Scientist: The target is the transferrin-binding protein-like solute binding protein from *Paracoccus liaowanqingii*, possibly one domain of it.
Target sequence: MLTHTSSLSAIASVVALLTACTDTGVEKNFSRSEEYTRLMSEADFTETSNLSDLSGMATYQGVAKADFGSFSGTADARITADFSEDKLSGSMTNWVDDDPLNYDLNGKVELSNGSIDPHAGTFATDMFGNIERSPVGMVDPANPPVAVWIAGNAEGSFHNSLDGDHASHVVGVMEGETSDAGGVISGDFVAAR
Starting binder, a 63-residue minibinder: MKAKLTVRRFEKEKGGVLFPAVEVTVTKGRKRISIEDMFPADASAEKIQFFIDFGDRNLKRFL

The two are predicted to dock like this:
């Protein structure tokens, strides 16, 4: 008889939907914490990579985390290095608030005009972005969504993996000011190819 | 050519409520960049001015 199967499917669908709605940000924060830890464990941070024999483009993907003063969050990090031109760019997207049950984050942070020092295995970039924080649920007329603009810099280095993969990882720090009075951004990222 | 700062004040609707909003634009020749924020109806002049000053301090760099 297939009637009990239909009932179990409906119950499982409702539970899965509710779980997905309430846990998406929490699940993402947990998986990003695990990814951050894994990426940080894979690389040799005792030395930077010598990049002078590299050419072409590389894309690194990983995790960023930042404190914007009045709130904090995590993001996907994407770093693009051009070893032929010694240039670097990146973006931090898909931001999740550290309190994701109560707040949504929207926007992105861009890394631009980056330069690579190939002998030192380091980089520095400009940073500019916008993050809007919105309470989950009904809009409170007294508390609109808060937009935070970011202007500053990112700096960091390239590292080989402990397994010897050349320039497999990139790490960096983000520092700057925000458009909120007295606001600063501080954060870091780790990414791998 | 000198960069010019322009400030525009307007209202933005969210949830049936109008909020003060401010746009700061920096223009240099054909290049421009803008930032915008929405404020509580009772936002202090200092908070709004800090936003404007942030634009004035930072936007030219990113043109």
């Amino acid at each position: 008889m297939l009637t009990h199967t239909s009932s179990l499917s409906a119950i499982a669908s409702v539970v899965a939907l509710l779980t997905a709605c309430t846990d998406t940000g929490v699940e993402k924060n947990f998986s990003r914490s695990e990814e951050y830890t894994r990426l940080m464990s894979e690389a040799d941070f005792t030395e930077t990579s010598n990049l002078s024999d590299l050419s072409g483009m590389a894309t690194y993907q990983g995790v960023a985390k930042a404190d914007f003063g009045s709130f904090s969050g995590t993001a996907d990090a994407r770093i693009t290095a051009d070893f032929s031109e010694d240039k670097l760019s990146g973006s931090m997207t898909n931001w999740v608030d550290d309190d994701p049950l109560n707040y949504d984050l929207n926007g992105k942070v861009e890394l631009s005009n980056g330069s690579i020092d190939p002998h030192a295995g380091t980089f520095a970039t400009d940073m500019f972005g916008n993050i809007e924080r919105s309470p989950v649920g009904m809009v409170d007329p007294a508390n609109p969504p808060v937009a935070v603009w970011i202007a500053g810099n990112a700096e960091g280095s390239f590292h080989n993996s402990l397994d010897g993969d050349h320039a497999s990882h990139v790490v960096g720090v983000m520092e700057g000011e925000t458009s909120d009075a007295g606001g600063v951004i501080s954060g870091d990222f780790v990414a791998a190819r | 050519m000198k960069a010019k700062l322009t400030v525009r004040r307007f209202e933005k609707e969210k949830g049936g409520v109008l909020f003060p909003a401010v746009e700061v634009t920096v223009t240099k020749g054909r290049k421009r960049i803008s930032i915008e924020d929405m404020f509580p109806a009772d936002a202090s002049a200092e908070k709004i001015q800090f936003f404007i000053d942030f634009g004035d301090r930072n936007l030219k760099r990113f043109l």
Structures and outcomes here are computed, not measured: each substitution's effect is inferred from how a structure prediction model rates the interface. Trial 1 is F50T+L59M. How does that variant compare with the baseline in its affinity for the target?

Colleague: It is predicted to fall short of the baseline, which stays as it was. Both positions are on the binder's helix. F50 lies against the target's S179, D180 and A181, while T50 keeps only A181. L59 rests on the target's F128, and M59 hardly reaches it. Binder R61 also loses its salt bridge to the target's D126. A likely reason is lost nonpolar surface, but the trial can't say which substitution matters more.

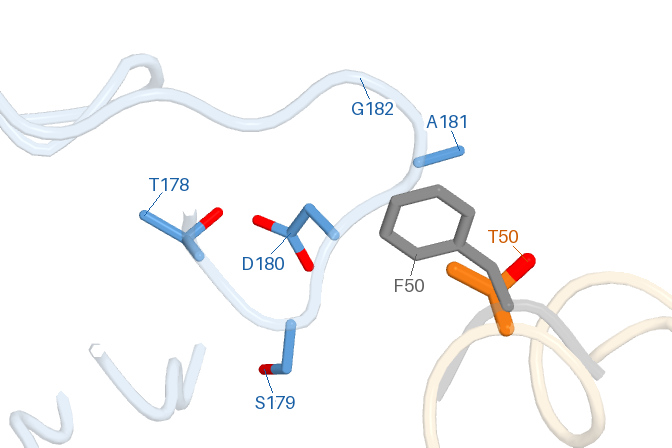
Close-up of F50T, with the old side chain in gray, the new one in orange and the target's T178, S179, D180, A181 and G182 in blue. In every panel, a dashed line is a polar contact in that particular model; only those that persist from model to model count as bonds in the text.

Scientist: Trial 2 is F19A+L59V. Does it bind the target better or worse than the baseline?

Colleague: Much worse, by prediction, so the baseline is kept. F19, on the binder's second strand, covers the target's P141 and P144; A19 touches nothing steadily. On the helix, V59 still meets the target's F128. The binder's K14, I33 and R61 each lose a contact too. Alanine is probably too small to cover the two prolines, though the pairing leaves F19A's own share unproven.

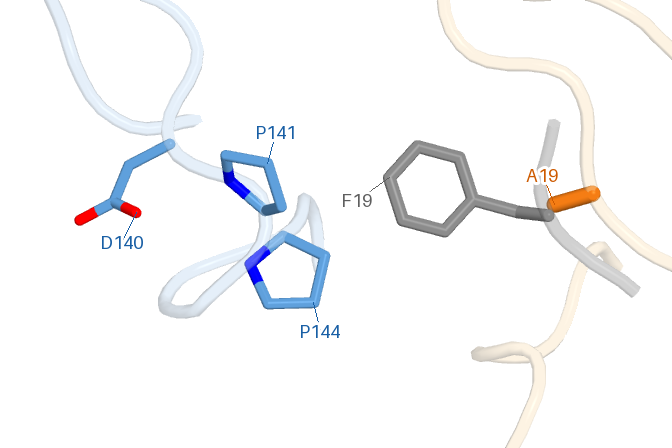
Close-up of F19A, with the target's D140, P141 and P144.

Scientist: Is V17L, in trial 3, an improvement over the baseline for binding the target?

Colleague: No, it is predicted to be on par, and it isn't carried forward. V17 is also on the second strand, against the target's P141. L17 keeps that contact and adds the target's V139. Both side chains are nonpolar and suit this greasy patch, so the extra reach seems to bring little.

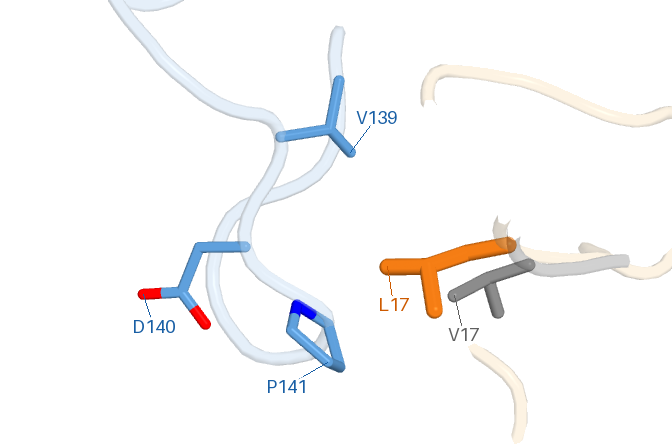
Close-up of V17L, with the target's V139, D140 and P141.

Scientist: Trial 4 is F62L. Does that variant lose or gain affinity relative to the baseline?

Colleague: It loses affinity in the prediction, and the baseline stands. F62, near the end of the helix, spans the target's D126, M127, F128 and A151. L62 holds on to F128 alone, and binder R61 loses its hydrogen bond to the backbone of the target's G152. Leucine is nonpolar as well, so the likely shortfall is the broad aromatic ring.

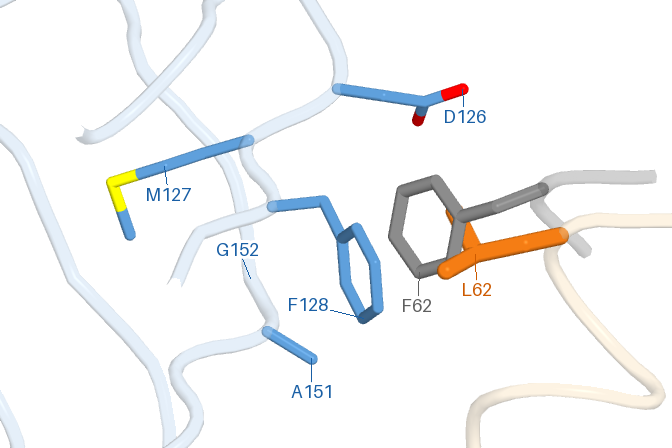
Close-up of F62L, with the target's D126, M127, F128, A151 and G152.

Scientist: Trial 5 takes the same position down to alanine, F62A. Is that neutral as far as binding goes?

Colleague: No, it is predicted to be strongly detrimental, and it is dropped. A62 has no steady contact with the target, so all four of F62's partners are lost: D126, M127, F128 and A151. The probable reason is size, since a single methyl group can't cover what the ring covered.

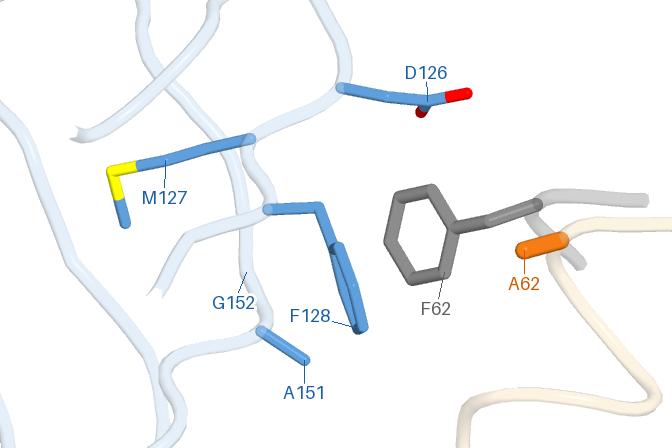
Close-up of F62A, with the target's D126, M127, F128, A151 and G152.

Scientist: Trial 6 is K14R+P40A. Should it go into the affinity-maturation round?

Colleague: Yes; the pair is predicted to boost binding, and it becomes the new baseline. K14, on the binder's first strand, touches the target's P145. R14 keeps that contact and adds a salt bridge to the target's E132. P40, in a loop, sits on the target's P144, and A40 still does. The new pairing of opposite charges is a plausible source of the gain, but the two substitutions came together, so neither can claim it.

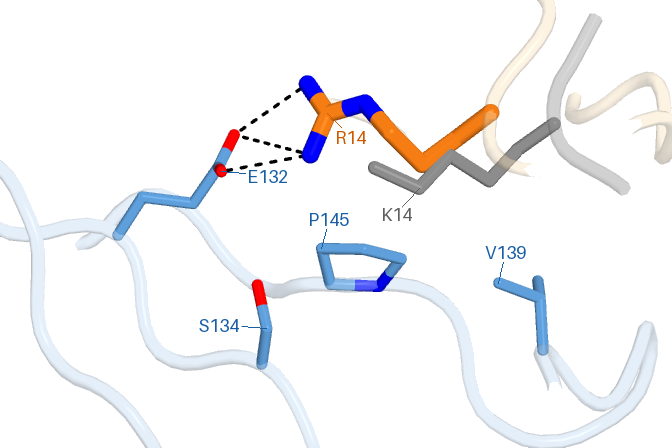
Close-up of K14R, with the target's E132, S134, V139 and P145.

Scientist: With R14 and A40 in the baseline, trial 7 is L59F. How does it compare in affinity for the target?

Colleague: It falls far short of the baseline in the prediction, and L59 stays. L59 rests on the target's F128, yet F59 finds no steady contact there. Nearby, binder R61 loses its hydrogen bond to the target's N153, and binder F62 loses touch with the target's D126. The larger ring probably doesn't fit where leucine did, so more aromatic surface isn't automatically better.

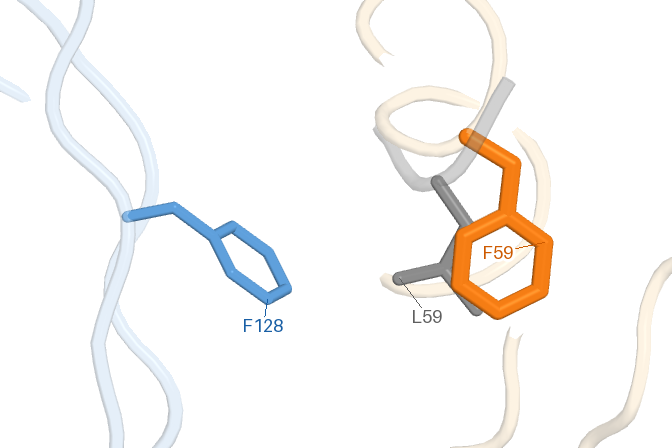
Close-up of L59F, with the target's F128.

Scientist: Trial 8 is D37W+F62Q. Better or worse than the baseline?

Colleague: Far worse, as modelled, and the baseline is unchanged. D37, on the third strand, lies against the target's A147, and its side chain hydrogen-bonds to that residue's backbone. F62 has its four contacts on the target's D126, M127, F128 and A151. In the variant, the model can't place W37 or Q62 with confidence, so there are no new contacts to interpret. Replacing the F62 ring with a polar side chain probably hurts, but the trial can't separate that from D37W.

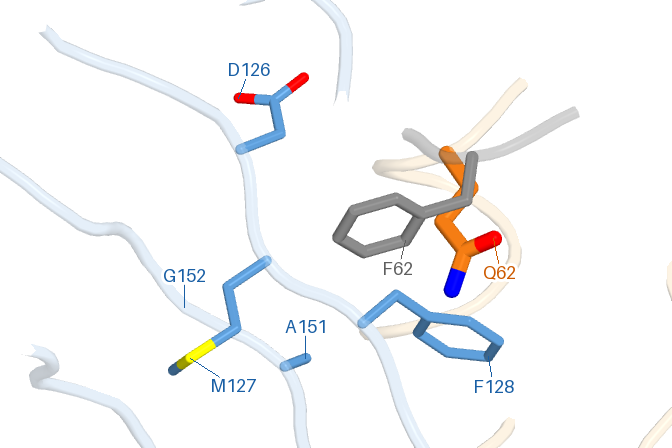
Close-up of F62Q, with the variant laid onto the earlier design's pose and the target's D126, M127, F128, A151 and G152 drawn.

Scientist: Is R30D, in trial 9, an improvement over the baseline?

Colleague: No, it is predicted to be on par, and the baseline carries on without it. Position 30 is in a loop of the binder, and neither R30 nor D30 has a steady contact with the target. Even a full reversal of charge changes little here, probably because the side chain is too far from the target to matter.

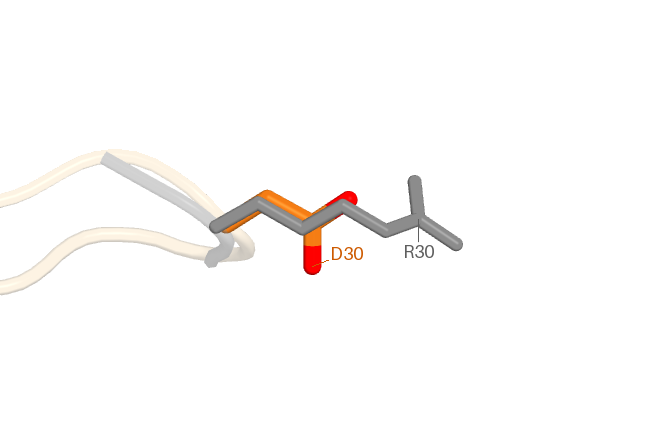
Close-up of R30D, where no target residue is close enough to be drawn.

Scientist: Trial 10 is I33Y+F50I. Does it lose or gain affinity?

Colleague: It loses a great deal in the prediction and is not kept. I33, on the third strand, sits on the target's F128, while Y33 has no steady contact. On the helix, I50 keeps the target's A181 but gives up S179 and D180. Binder I35 picks up F128, yet binder F62 loses the target's D126 and M127, and binder R61 loses N153. Isoleucine is greasy but has no ring, which may be why it covers less than F50. How the damage divides between the two positions is unknown.

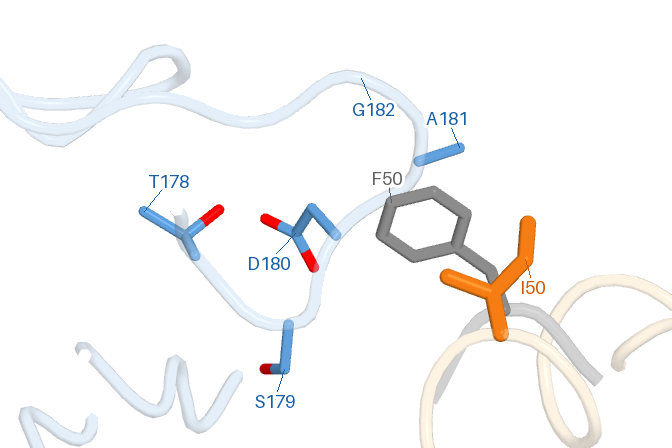
Close-up of F50I, with the target's T178, S179, D180, A181 and G182.

Scientist: Trial 11 is D37T. Is it a neutral change for binding?

Colleague: No, it is predicted to be beneficial, and T37 joins the baseline. The listed contacts are the same before and after: each side chain lies against the target's A147 and hydrogen-bonds to its backbone. The contacts therefore don't explain the gain. One possibility is that threonine does the same job without a negative charge that had no positive partner on the target.

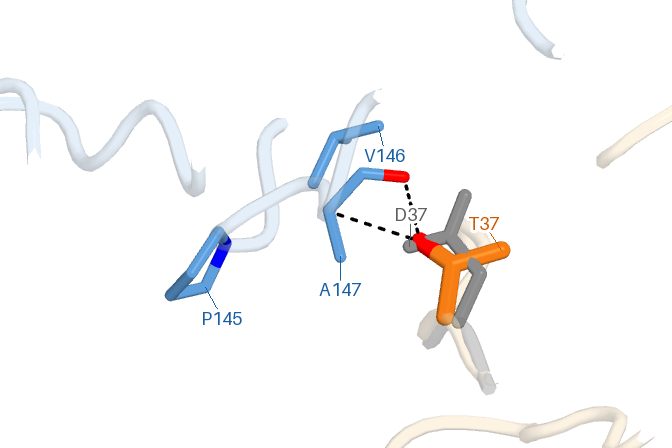
Close-up of D37T, with the target's P145, V146 and A147.

Scientist: The baseline now has R14, T37 and A40. Trial 12 is I33Y+S34N. Should it go into the affinity-maturation round?

Colleague: No; it is predicted to undermine binding badly, and the baseline holds. Y33 does stay on the target's F128 this time. S34, next along the strand, only grazes the target's W149, and N34 has no steady contact. The visible losses are on the helix: binder R61 gives up its salt bridge to D126 and its hydrogen bond to N153, and binder F62 leaves A151. Tyrosine's bulk and polarity may disturb this packed region, but S34N could contribute too.

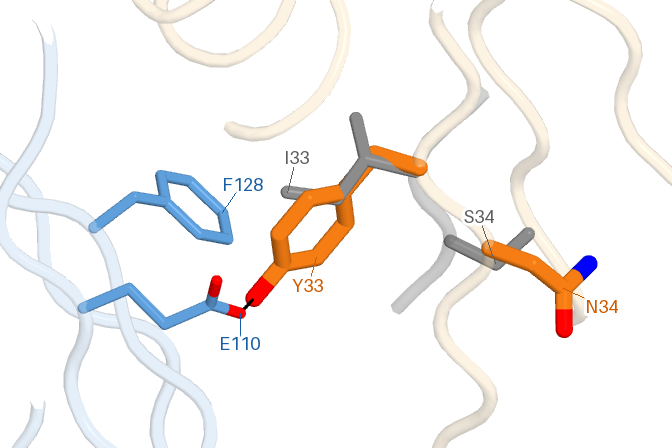
Close-up of I33Y+S34N, with the old binder laid onto the new pose and the target's E110 and F128 drawn.

Scientist: Trial 13 is T37V. How does that variant compare with the baseline?

Colleague: It is predicted to fall short, so T37 remains. V37 still lies against the target's A147, but the hydrogen bond to that residue's backbone is gone. Binder F51 also loses its contact with the target's W149. Valine is close to threonine in size but has no hydroxyl, so the missing hydrogen bond is the likeliest reason.

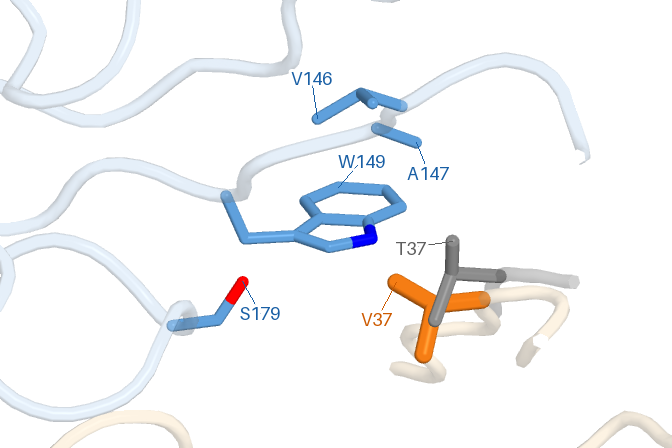
Close-up of T37V, with the target's V146, A147, W149 and S179.

Scientist: Trial 14 is F51A. Better or worse?

Colleague: Much worse, by prediction, and F51 is retained. F51, on the helix, covers the target's W149 and S179; A51 just grazes S179. Binder K47 gains a salt bridge to the target's D180, but other binder residues lose contacts: R14 with P145, F19 with P141, and T37 its hydrogen bond to A147. Alanine probably leaves the target's large tryptophan uncovered, and the new salt bridge doesn't make up for it.

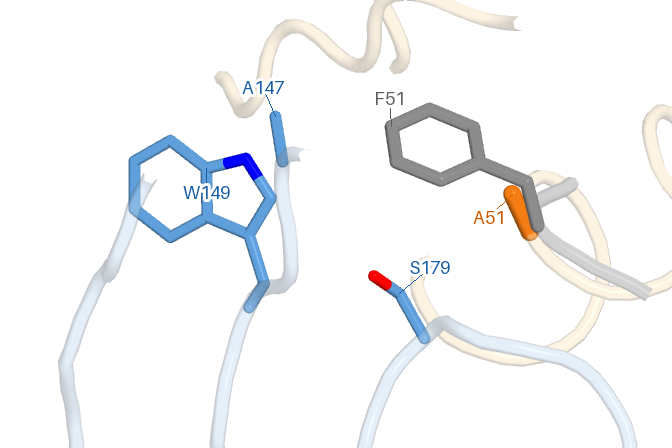
Close-up of F51A, with the target's A147, W149 and S179.

Scientist: Trial 15 is T37D+F62P. Is it an improvement over the baseline?

Colleague: No, it is predicted to be a long step backward, and it is discarded. D37 still lies against the target's A147 but lacks the hydrogen bond. P62 has no steady contact, so D126, M127, F128 and A151 are all given up. Binder R61 loses its links to D126, G152 and N153 as well. Proline is smaller than phenylalanine and tends to disrupt helices, which may explain much of this, though T37D is mixed in.

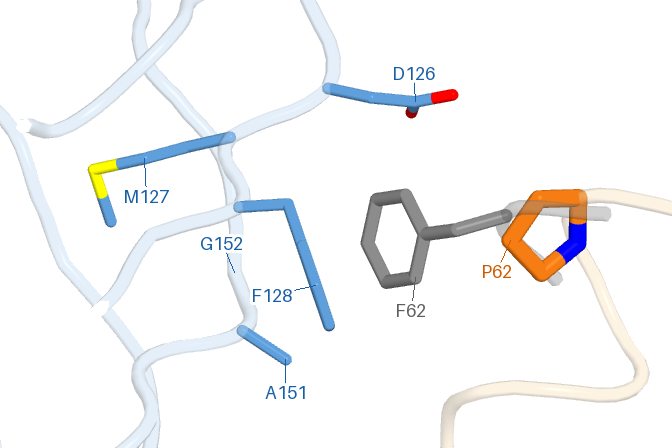
Close-up of F62P, with the target's D126, M127, F128, A151 and G152.

Scientist: Trial 16 is E36R+L59M. Does it lose or gain affinity?

Colleague: It is expected to lose affinity, and the baseline is kept. Position 36, on the third strand, bonds to the target's W149 through the binder's own backbone, and R36 keeps that bond. M59, however, has no steady contact with the target's F128, and binder R61 loses its hydrogen bond to N153. The lost contact at 59 is the more visible cause, but the reversed charge at 36 can't be ruled out.

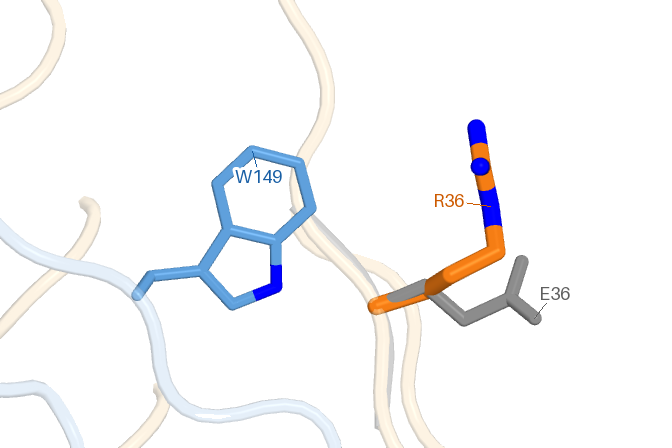
Close-up of E36R, with the target's W149.

Scientist: Trial 17 is L59R+F62L. Neutral for binding?

Colleague: No, it is predicted to be severely detrimental, and the baseline stays. R59 makes no steady contact, and L62 keeps only the target's F128. Binder K47 gains a salt bridge to D180, and binder R61 finds new contacts at M127 and F128 but loses its salt bridge to D126. Binder I33 and N58 lose contacts as well. A charged side chain is probably a poor substitute for leucine beside F128, though F62L adds its own cost.

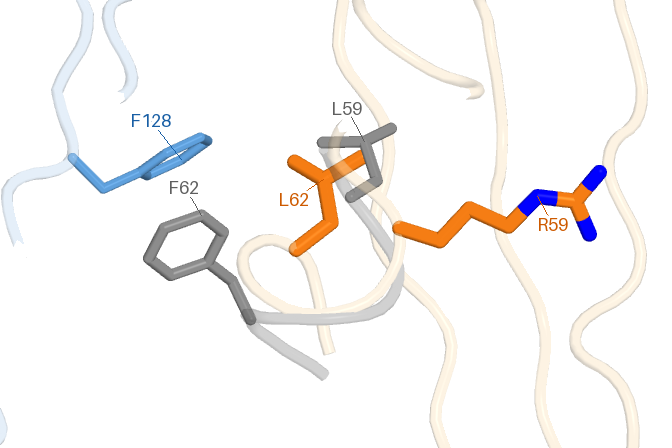
Close-up of F62L+L59R, with the old binder laid onto the new pose and the target's F128 drawn.

Scientist: Trial 18 is F62K. Should it go into the affinity-maturation round?

Colleague: No; it is predicted to weaken binding, and F62 stays. K62 still touches the target's F128 but loses D126, M127 and A151. Binder R61 loses its salt bridge to D126 and its hydrogen bonds to G152 and N153. Lysine has no aromatic ring to spread over this patch, which probably costs more than its charge could return.

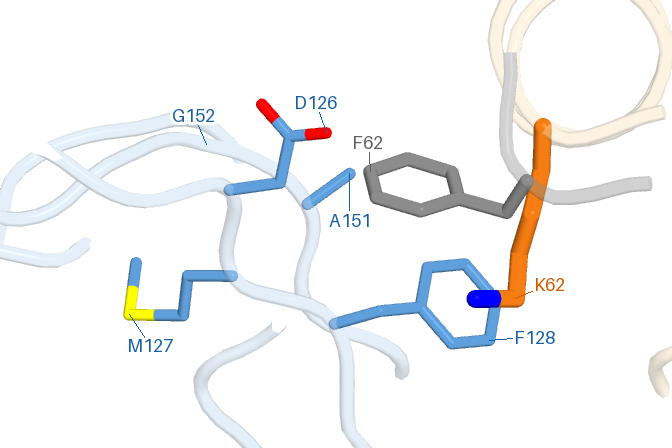
Close-up of F62K, with the target's D126, M127, F128, A151 and G152.

Scientist: Which design is the overall best, then?

Colleague: The baseline set in trial 11, which is the start plus K14R, P40A and D37T. It is predicted to bind far better than the start.
Best design: MKAKLTVRRFEKERGGVLFPAVEVTVTKGRKRISIETMFAADASAEKIQFFIDFGDRNLKRFL

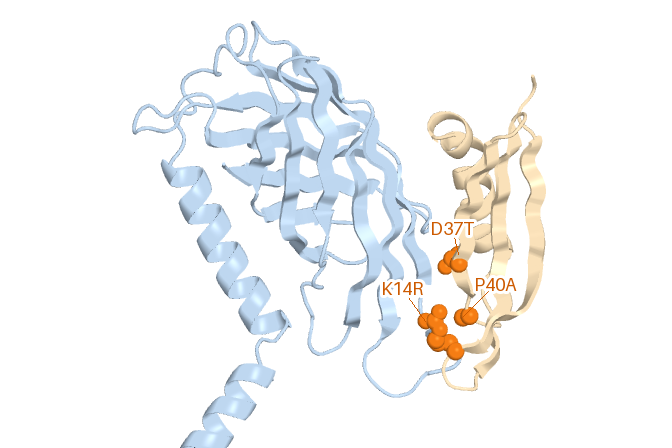
The whole final complex, with the target in pale blue, the binder in pale orange and the side chains that differ from the start as orange spheres.

Scientist: What does this target want from a binder?

Colleague: The predictions favor a greasy, mostly aromatic helix face. Position 62 needs phenylalanine: leucine, lysine and alanine all lose ground there on their own, alanine most. Position 51 also needs its ring, over the target's W149 and S179. Position 59 favors leucine against F128; phenylalanine alone is much worse, and methionine, valine and arginine appear only in losing pairs. Phenylalanine at 50 and 19 and isoleucine at 33 look worth keeping, but their replacements were only tried in pairs.

Position 37 wants a small side chain that can hydrogen-bond to the backbone of A147 without carrying a charge: threonine is predicted to beat both aspartate and valine. At position 14, arginine can reach the target's E132, although its benefit is not separated from that of P40A. Binder R61, with its links to D126, G152 and N153, was never substituted, but those links often break in the weaker variants, so it seems wise to protect them. Positions 17 and 30 tolerate the changes tried.

What to avoid is trimming the aromatic side chains, putting a larger ring at 59, or counting on one new salt bridge to pay for lost packing. Whether any of these designs really binds remains unknown.